# Designing a nanobody against a helix-turn-helix regulator

A tryptophan on a helix, flanked by arginines, is the most distinctive residue of this site. It belongs to the target, a helix-turn-helix transcriptional regulator from Actinomycetes, of which the sequence here may be a single domain.

Target sequence: MADEEAPWTVVEVARRLGVTEATVRSYRWRGVLPPASYIGRTPVWDPSIIEEWIRSRPGRGAGGGPKRRG

The binder is a 119-residue nanobody (VHH) with three variable loops, CDR1 to CDR3.

Starting sequence: EVQLQESGGGLVQAGGSLRLSCAASGRTSSISEMGWFRQAPGKEREFVAEIHISDGATYYADSVKGRFTISRDNAKNTVYLQMNSLKPEDTAVYYCAAMASGPSQTFYWGQGTQVTVSS

This is the structural model for those sequences.
Amino acid sequence: MADEEAPWTVVEVARRLGVTEATVRSYRWRGVLPPASYIGRTPVWDPSIIEEWIRSRPGRGAGGGPKRRG
Amino acid sequence: EVQLQESGGGLVQAGGSLRLSCAASGRTSSISEMGWFRQAPGKEREFVAEIHISDGATYYADSVKGRFTISRDNAKNTVYLQMNSLKPEDTAVYYCAAMASGPSQTFYWGQGTQVTVSS
Repeated sequence: MADEEAPWTVVEVARRLGVTEATVRSYRWRGVLPPASYIGRTPVWDPSIIEEWIRSRPGRGAGGGPKRRG
Repeated sequence: EVQLQESGGGLVQAGGSLRLSCAASGRTSSISEMGWFRQAPGKEREFVAEIHISDGATYYADSVKGRFTISRDNAKNTVYLQMNSLKPEDTAVYYCAAMASGPSQTFYWGQGTQVTVSS
């Protein structure tokens, strides 16, 4: 019950993205992830911020195929 | 504002050990975390280890757990990566990194030091 709104650590973010924890840490250090908040010294993210980040990530449409403009 | 200077790279036989150092200088009081990354030819730069400055917490990539140890010398603003039981797969350029806390996070990167593990 309480965990549905609990902030996510690297573990939960990794699970949500389907990647390793090391990959999540790499994303963070490269500035790809939204900035973390902290509980004590533990970086955490609001799940809704991660979900919006996933939705807003640039990508090519699956049916579009590669096409160059200009 | 923060400069990172790496040292300790070189050639080593498989099964051997090597210790990398990274000295931070400049406005180091804002550094909250330091870490190591590596990049092998034809691959993306990948996370190896990090250490949290205030409490010393450490985290490692699965591929190096039990073999690599990150540590810190507070007196010199220096972090180390002790690499034991080295494998040819550990061959890469190793980069030191620092994260400074503040209104927006700032990331600093070293120049990289080559580690080559021969069989």

Every structure and outcome here comes from computation, and none from measurement. Residues are numbered sequentially along each chain, not by an antibody scheme. Each variant is built on and compared with the current lead, the best design so far. The first lead is the starting design, which cannot be placed reliably on the target.

## Ser54Asp

Problem: Binder Ser54 lies in CDR2, with no contacts that can yet be assigned. Before Ser54Asp goes on an order sheet, is it predicted to hurt binding?

Solution: No, it is essentially neutral in the prediction. The nanobody still has no dependable placement, so there are no contacts to interpret. The starting design remains the current lead.

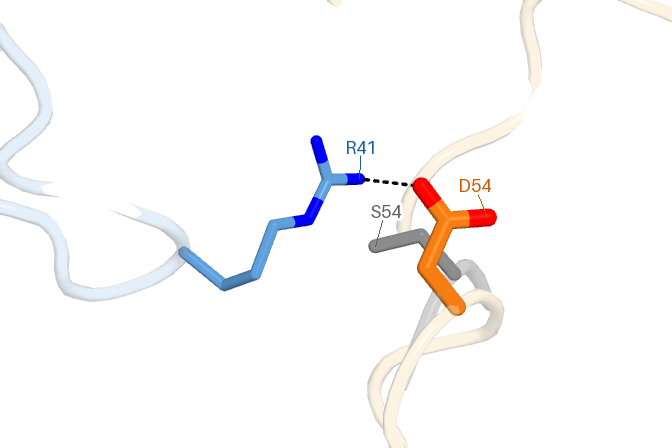
Ser54Asp near target Arg41, with the old side chain in gray, the new one in orange and the target in blue. Throughout, dashed lines are the polar contacts of just the one model drawn; only those that persist from model to model count as bonds in the text.

## Phe107Val

Problem: Binder Phe107, in CDR3, also has no assignable partner. True or false: Phe107Val makes the nanobody a weaker predicted binder.

Solution: False, it is predicted to bind far more strongly. A well-defined complex appears, with Val107 against target Trp29. The smaller hydrophobic side chain probably fits where a phenyl ring cannot. This variant becomes the current lead.

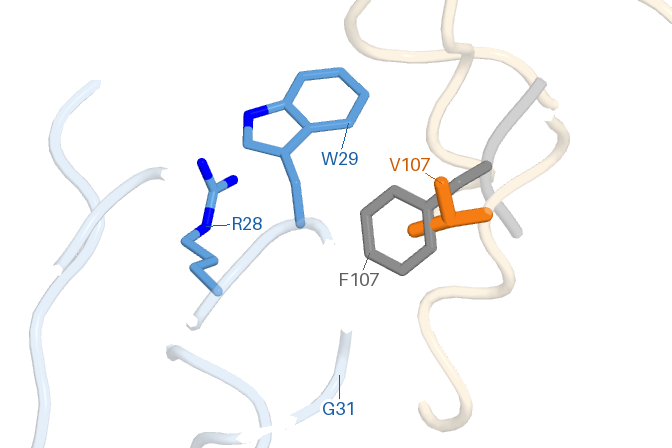
Phe107Val with target Arg28, Trp29 and Gly31.

## Thr106Tyr

Problem: Binder Thr106, next door in CDR3, makes no consistent contact with the target. Does Thr106Tyr strengthen or weaken the modelled complex?

Solution: It weakens the modelled complex and is dropped. Tyr106 finds no partner either, while binder Glu33 loses its hydrogen bond to target Tyr38 and binder Glu44 its salt bridge with target Arg30. The bulky ring may shift how the nanobody sits.

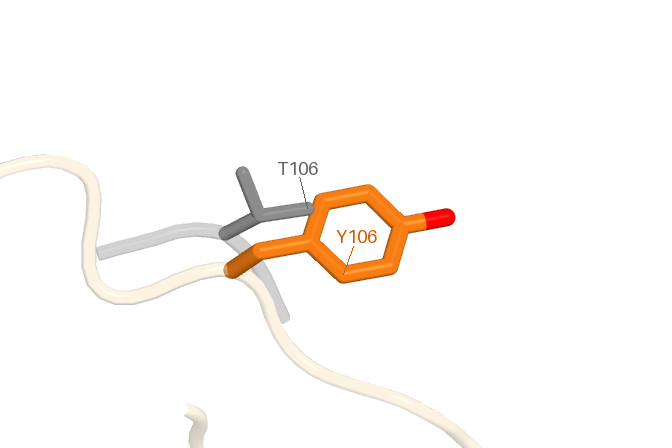
Thr106Tyr, with no target residue near enough to draw.

## Glu33Val

Problem: Binder Glu33, in CDR1, forms a salt bridge with target Arg28, rests against Trp29 and hydrogen-bonds to Tyr38. Is complex formation predicted to be favoured or disfavoured by Glu33Val?

Solution: Strongly disfavoured in the model, so Glu33 stays. The nanobody no longer settles on the target, probably because valine can supply neither the charge nor the hydrogen bond of a carboxylate.

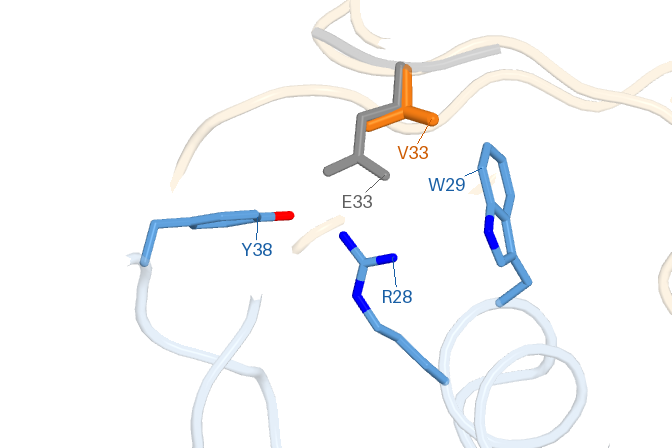
Glu33Val, overlaid on the current lead's pose, with target Arg28, Trp29 and Tyr38.

## Glu33Val, Met34Ile and Ala98Trp

Problem: Binder Glu33 engages target Arg28, Trp29 and Tyr38, whereas binder Met34 (CDR1) and Ala98 (CDR3) only graze Trp29. Would Glu33Val, Met34Ile and Ala98Trp together be expected to hurt binding?

Solution: Yes, predicted binding suffers badly, and none is kept. No reliable complex emerges. Glu33Val is similarly damaging alone, so all that can be said of the other two is that they fail to rescue it.

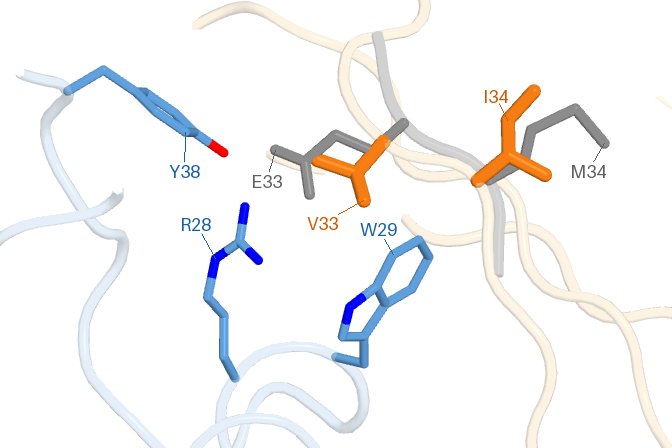
Glu33Val and Met34Ile, overlaid on the current lead's pose, with target Arg28, Trp29 and Tyr38.

## Ala97Arg

Problem: Binder Ala97, at the start of CDR3, sits against target Trp29. True or false: Ala97Arg weakens predicted binding.

Solution: True, it becomes far weaker in the model, and Ala97 stays. The nanobody's placement turns uncertain. A long, charged side chain probably cannot fit in the methyl group's space, and nearby target arginines may repel it.

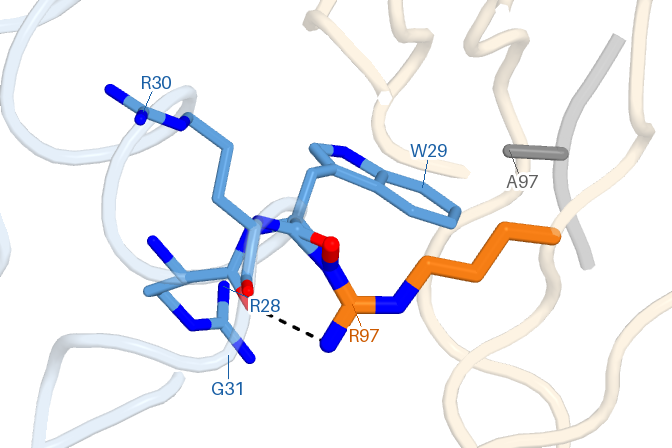
Ala97Arg with target Arg28, Trp29, Arg30 and Gly31.

## Gly35Lys

Problem: Binder Gly35, in CDR1, just brushes target Trp29. Does Gly35Lys strengthen or weaken the predicted complex?

Solution: It greatly weakens the predicted complex and is discarded. No clear binding arrangement survives. Glycine may matter for the room it leaves beside Trp29, which lysine would fill while bringing positive charge to an already positive surface.

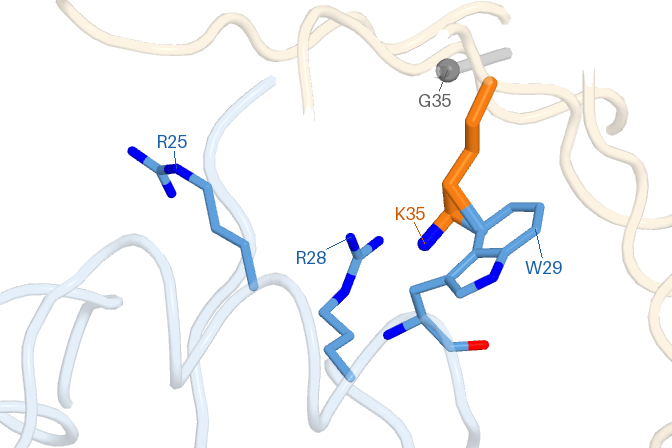
Gly35Lys with target Arg25, Arg28 and Trp29.

## Val107Tyr

Problem: Binder Val107 leans on target Trp29 from CDR3. Does the computation favour or disfavour complex formation with Val107Tyr?

Solution: It heavily disfavours it, so valine remains. As with the original phenylalanine, the nanobody cannot be positioned with confidence. Both results suggest that an aromatic ring is too large here.

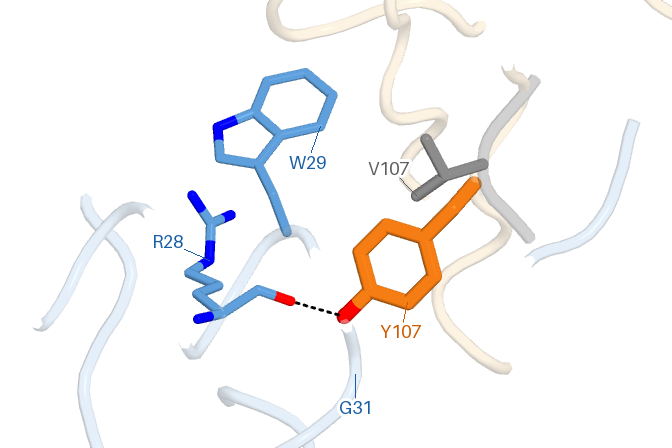
Val107Tyr with target Arg28, Trp29 and Gly31.

## His52Asp

Problem: Binder His52, in CDR2, hydrogen-bonds to the backbone of Arg41 in a target loop. Before anyone orders His52Asp, is it predicted to hurt binding?

Solution: No, it actually helps predicted binding, and this variant becomes the current lead. Asp52 lies against Arg41 and forms a salt bridge with it. Pairing with the arginine's charge is probably worth more than the former backbone bond.

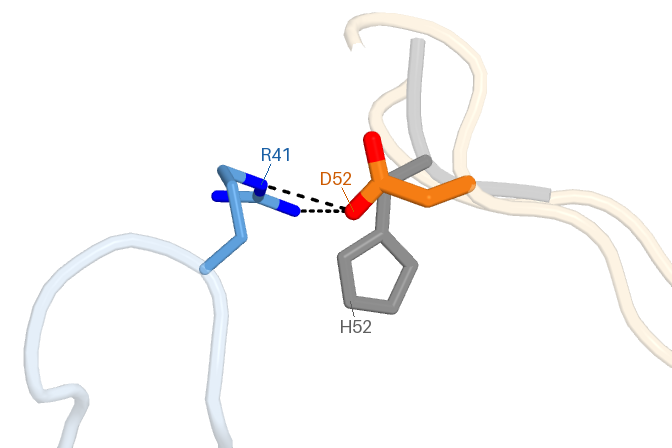
His52Asp with target Arg41.

## Ser32Glu, Met34Ala and Ala100Glu

Problem: In the binder's CDR1, Ser32 skims target Arg41 and Met34 skims target Trp29, while Ala100 in CDR3 has no lasting contact. True or false: combining Ser32Glu, Met34Ala and Ala100Glu gives a weaker predicted binder.

Solution: True, computed binding is weaker, and the current lead stands. Glu32 meets Arg41 in a salt bridge, Ala34 still only skims Trp29, and Glu100 finds no partner. Elsewhere, binder Glu50 loses a salt bridge with target Arg28. That loss may outweigh the gain, but no single mutation can be blamed.

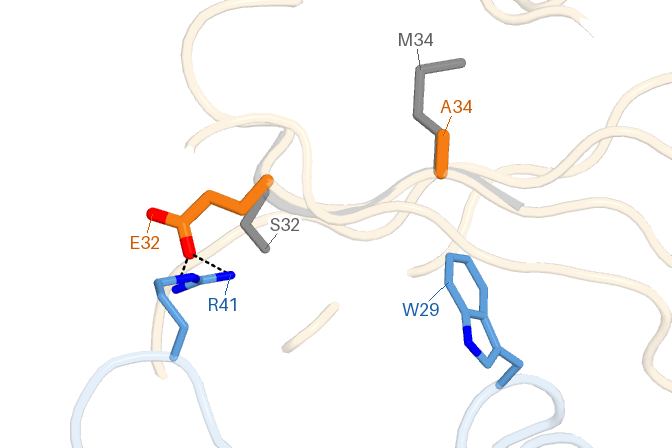
Ser32Glu and Met34Ala with target Trp29 and Arg41.

## Val107Thr

Problem: Binder Val107 offers target Trp29 a nonpolar surface. Does Val107Thr strengthen or weaken the computed complex?

Solution: It sharply weakens the computed complex, so Val107 is retained. Thr107 still touches Trp29 and even adds a hydrogen bond to its backbone, so the contacts alone do not explain the drop. Since the two side chains are similar in shape, the cost may lie in burying a polar hydroxyl.

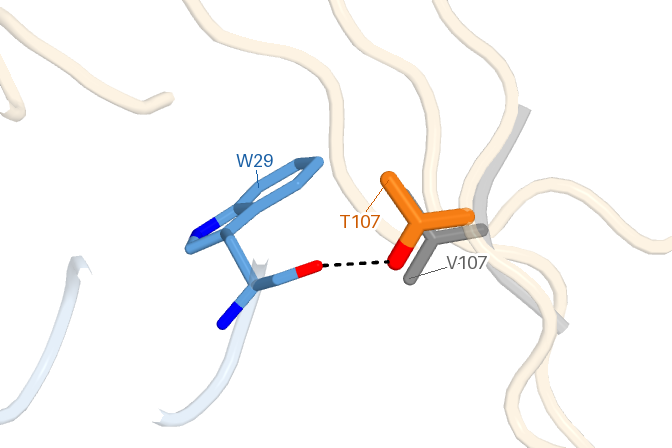
Val107Thr with target Trp29.

## Ile31Val

Problem: Binder Ile31, in CDR1, does not regularly touch the target. Is predicted complex formation favoured or disfavoured by Ile31Val?

Solution: Neither; it is about the same in the model, and the current lead is unchanged. Val31 also stays clear of the target, so losing a methyl group presumably matters little.

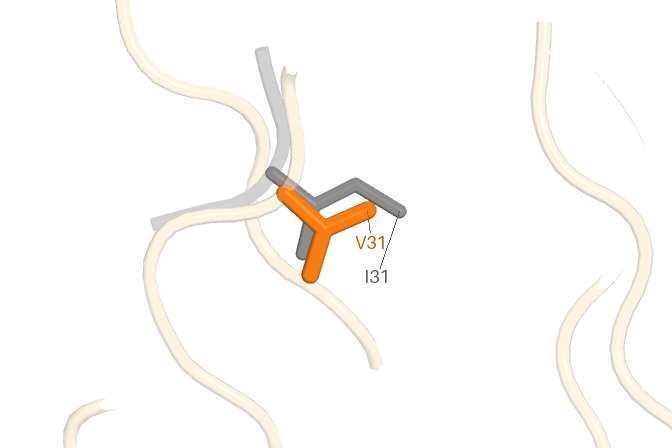
Ile31Val, with no target residue within drawing range.

## Ser32Asp, Ser54Ala and Ser101Arg

Problem: Binder Ser32 (CDR1) and Ser54 (CDR2) make only glancing contact with target Arg41, and binder Ser101 (CDR3) has no regular partner. Should Ser32Asp, Ser54Ala and Ser101Arg together be expected to hurt binding?

Solution: No, predicted binding improves, and all three enter the current lead. Asp32 forms a salt bridge with Arg41, and Ala54 nestles against that same arginine. Arg101 lies along target Tyr38 and Arg41 and hydrogen-bonds to the Arg41 backbone, despite approaching the positive charges of Arg28 and Arg41. Binder Gln105 moves its hydrogen bond from the backbone of target Ala36 to that of Arg28.

Enclosing Arg41 more fully is a plausible reason for the gain, though the credit cannot be divided among the mutations.

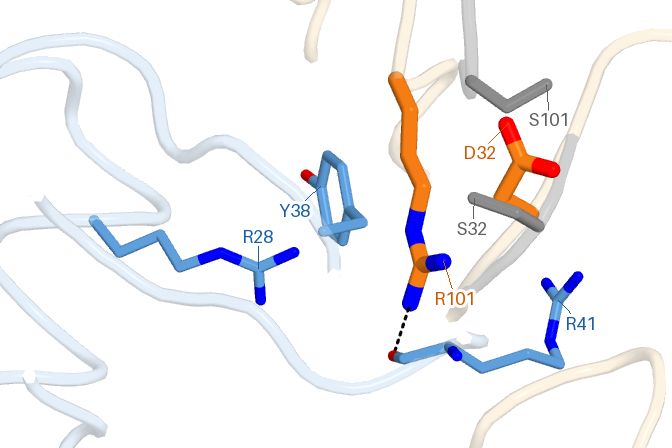
Ser101Arg and Ser32Asp with target Arg28, Tyr38 and Arg41.

## Arg101Glu

Problem: Binder Arg101 touches target Tyr38 and Arg41 and bonds to the latter's backbone, close to like charges on Arg28 and Arg41. True or false: Arg101Glu weakens modelled binding.

Solution: True, modelled binding becomes far weaker, and Arg101 stays. Despite its complementary charge, Glu101 holds no contact with the target, and binder Gln105 switches back from target Arg28 to Ala36. Arginine's reach and hydrogen bonding seem to count for more here than charge matching.

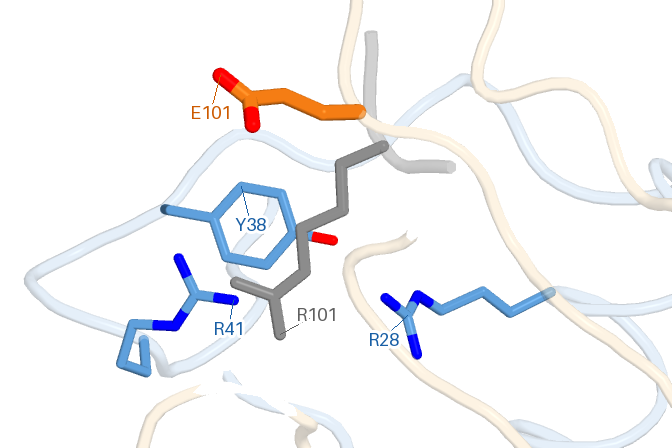
Arg101Glu with target Arg28, Tyr38 and Arg41.

## Met34Gly

Problem: Binder Met34, in CDR1, is in marginal contact with target Trp29. Does Met34Gly strengthen or weaken the predicted complex?

Solution: It does neither appreciably in the prediction, and the current lead keeps Met34. Gly34 retains the faint contact, although binder Ala54 no longer rests on target Arg41. The methionine side chain apparently adds little to the interface.

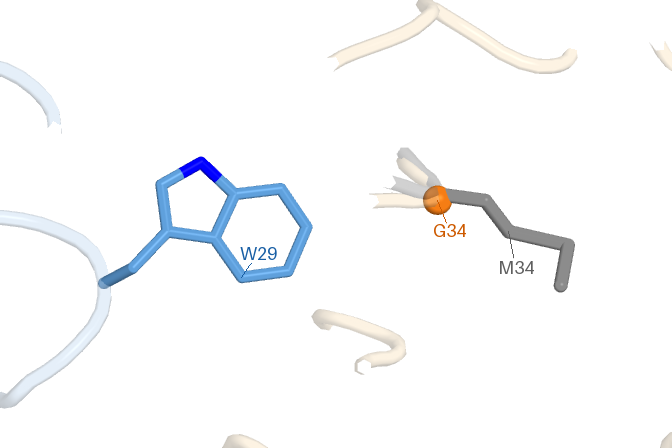
Met34Gly with target Trp29.

## Glu50Met, Ala97Phe and Arg101Trp

Problem: Binder Glu50, in CDR2, forms a salt bridge with target Arg25 and both touches and hydrogen-bonds to Trp29. In CDR3, Ala97 meets target Trp29, and Arg101 meets target Tyr38 and Arg41. Is modelled complex formation favoured or disfavoured by Glu50Met, Ala97Phe and Arg101Trp together?

Solution: Strongly disfavoured in the model, and none is carried forward. The nanobody has no trustworthy placement. Lost polar bonds at position 50, crowding at 97 and the removal of Arg101 are all plausible causes that this variant cannot separate.

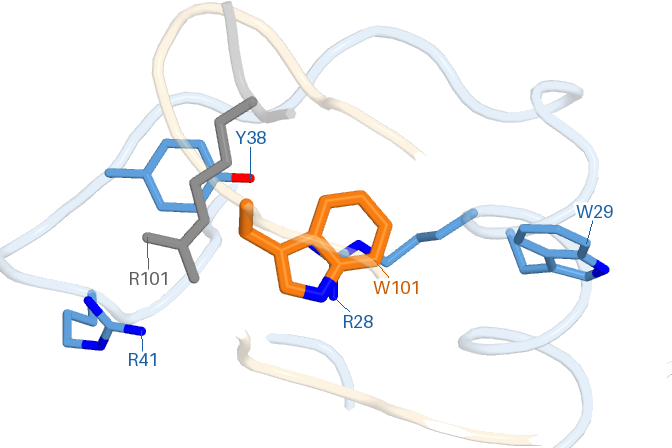
Arg101Trp with target Arg28, Trp29, Tyr38 and Arg41.

## Asp52Ser

Problem: Binder Asp52, in CDR2, presses against target Arg41 in a salt bridge. Before Asp52Ser goes on an order sheet, is it predicted to hurt binding?

Solution: Yes, predicted binding suffers greatly, so Asp52 stays. Ser52 has no persistent target contact. Binder Arg101 also loses its bond to the Arg41 backbone and its proximity to target Arg28, while binder Gln105 trades target Arg28 for Ala36. The aspartate may hold Arg41 in position for its other partners.

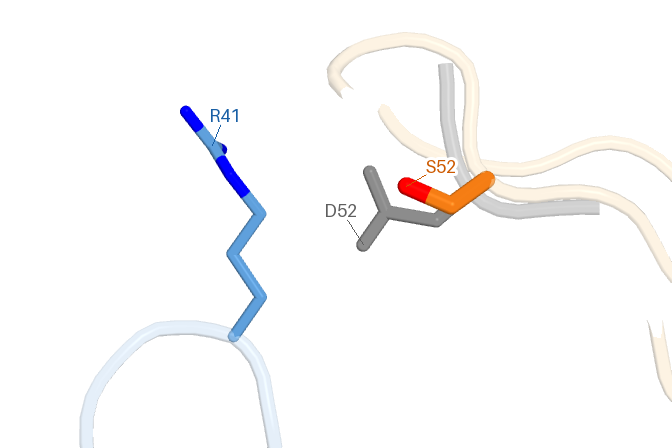
Asp52Ser with target Arg41.

## Ser32Asp, His52Asp, Ser54Ala, Ser101Arg and Phe107Val

The best design overall carries these five mutations. It is predicted to bind far better than the starting design, with a confidently modelled interface.

Final sequence: EVQLQESGGGLVQAGGSLRLSCAASGRTSSIDEMGWFRQAPGKEREFVAEIDIADGATYYADSVKGRFTISRDNAKNTVYLQMNSLKPEDTAVYYCAAMARGPSQTVYWGQGTQVTVSS

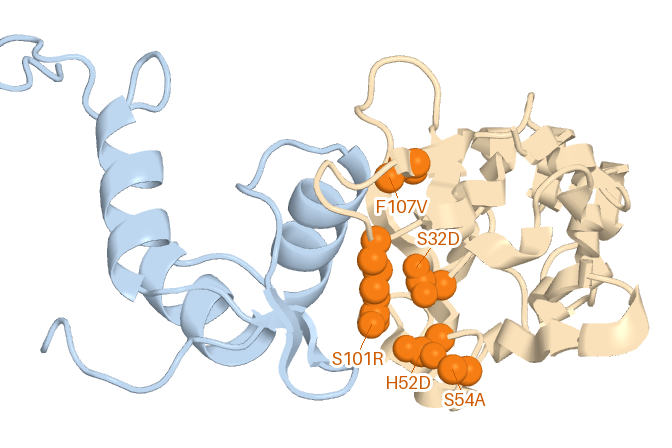
The whole final complex, with the target in pale blue, the binder in pale orange and the side chains that differ from the start as orange spheres.

## What does this target want from a binder?

The predictions favour a close fit around target Trp29, supplied by binder Ala97, Met99 and Val107 together with framework Phe37 and Phe47. Position 107 does best with a compact, nonpolar side chain, as valine far outperforms phenylalanine, tyrosine and threonine. Positions 35 and 97 appear best kept small.

They also favour acidic binder residues facing the target's arginines: Glu33 with Arg28, Glu50 with Arg25, Glu44 with Arg30, and Asp32 and Asp52 with Arg41. Single mutations support this most directly at positions 33 and 52. Position 101 is the exception, where an arginine that reaches target Tyr38 and the Arg41 backbone is much preferred to glutamate.

The predictions argue against long, positive side chains beside Trp29, rings or a hydroxyl at 107, tyrosine at 106, and removing the carboxylates at 33 and 52.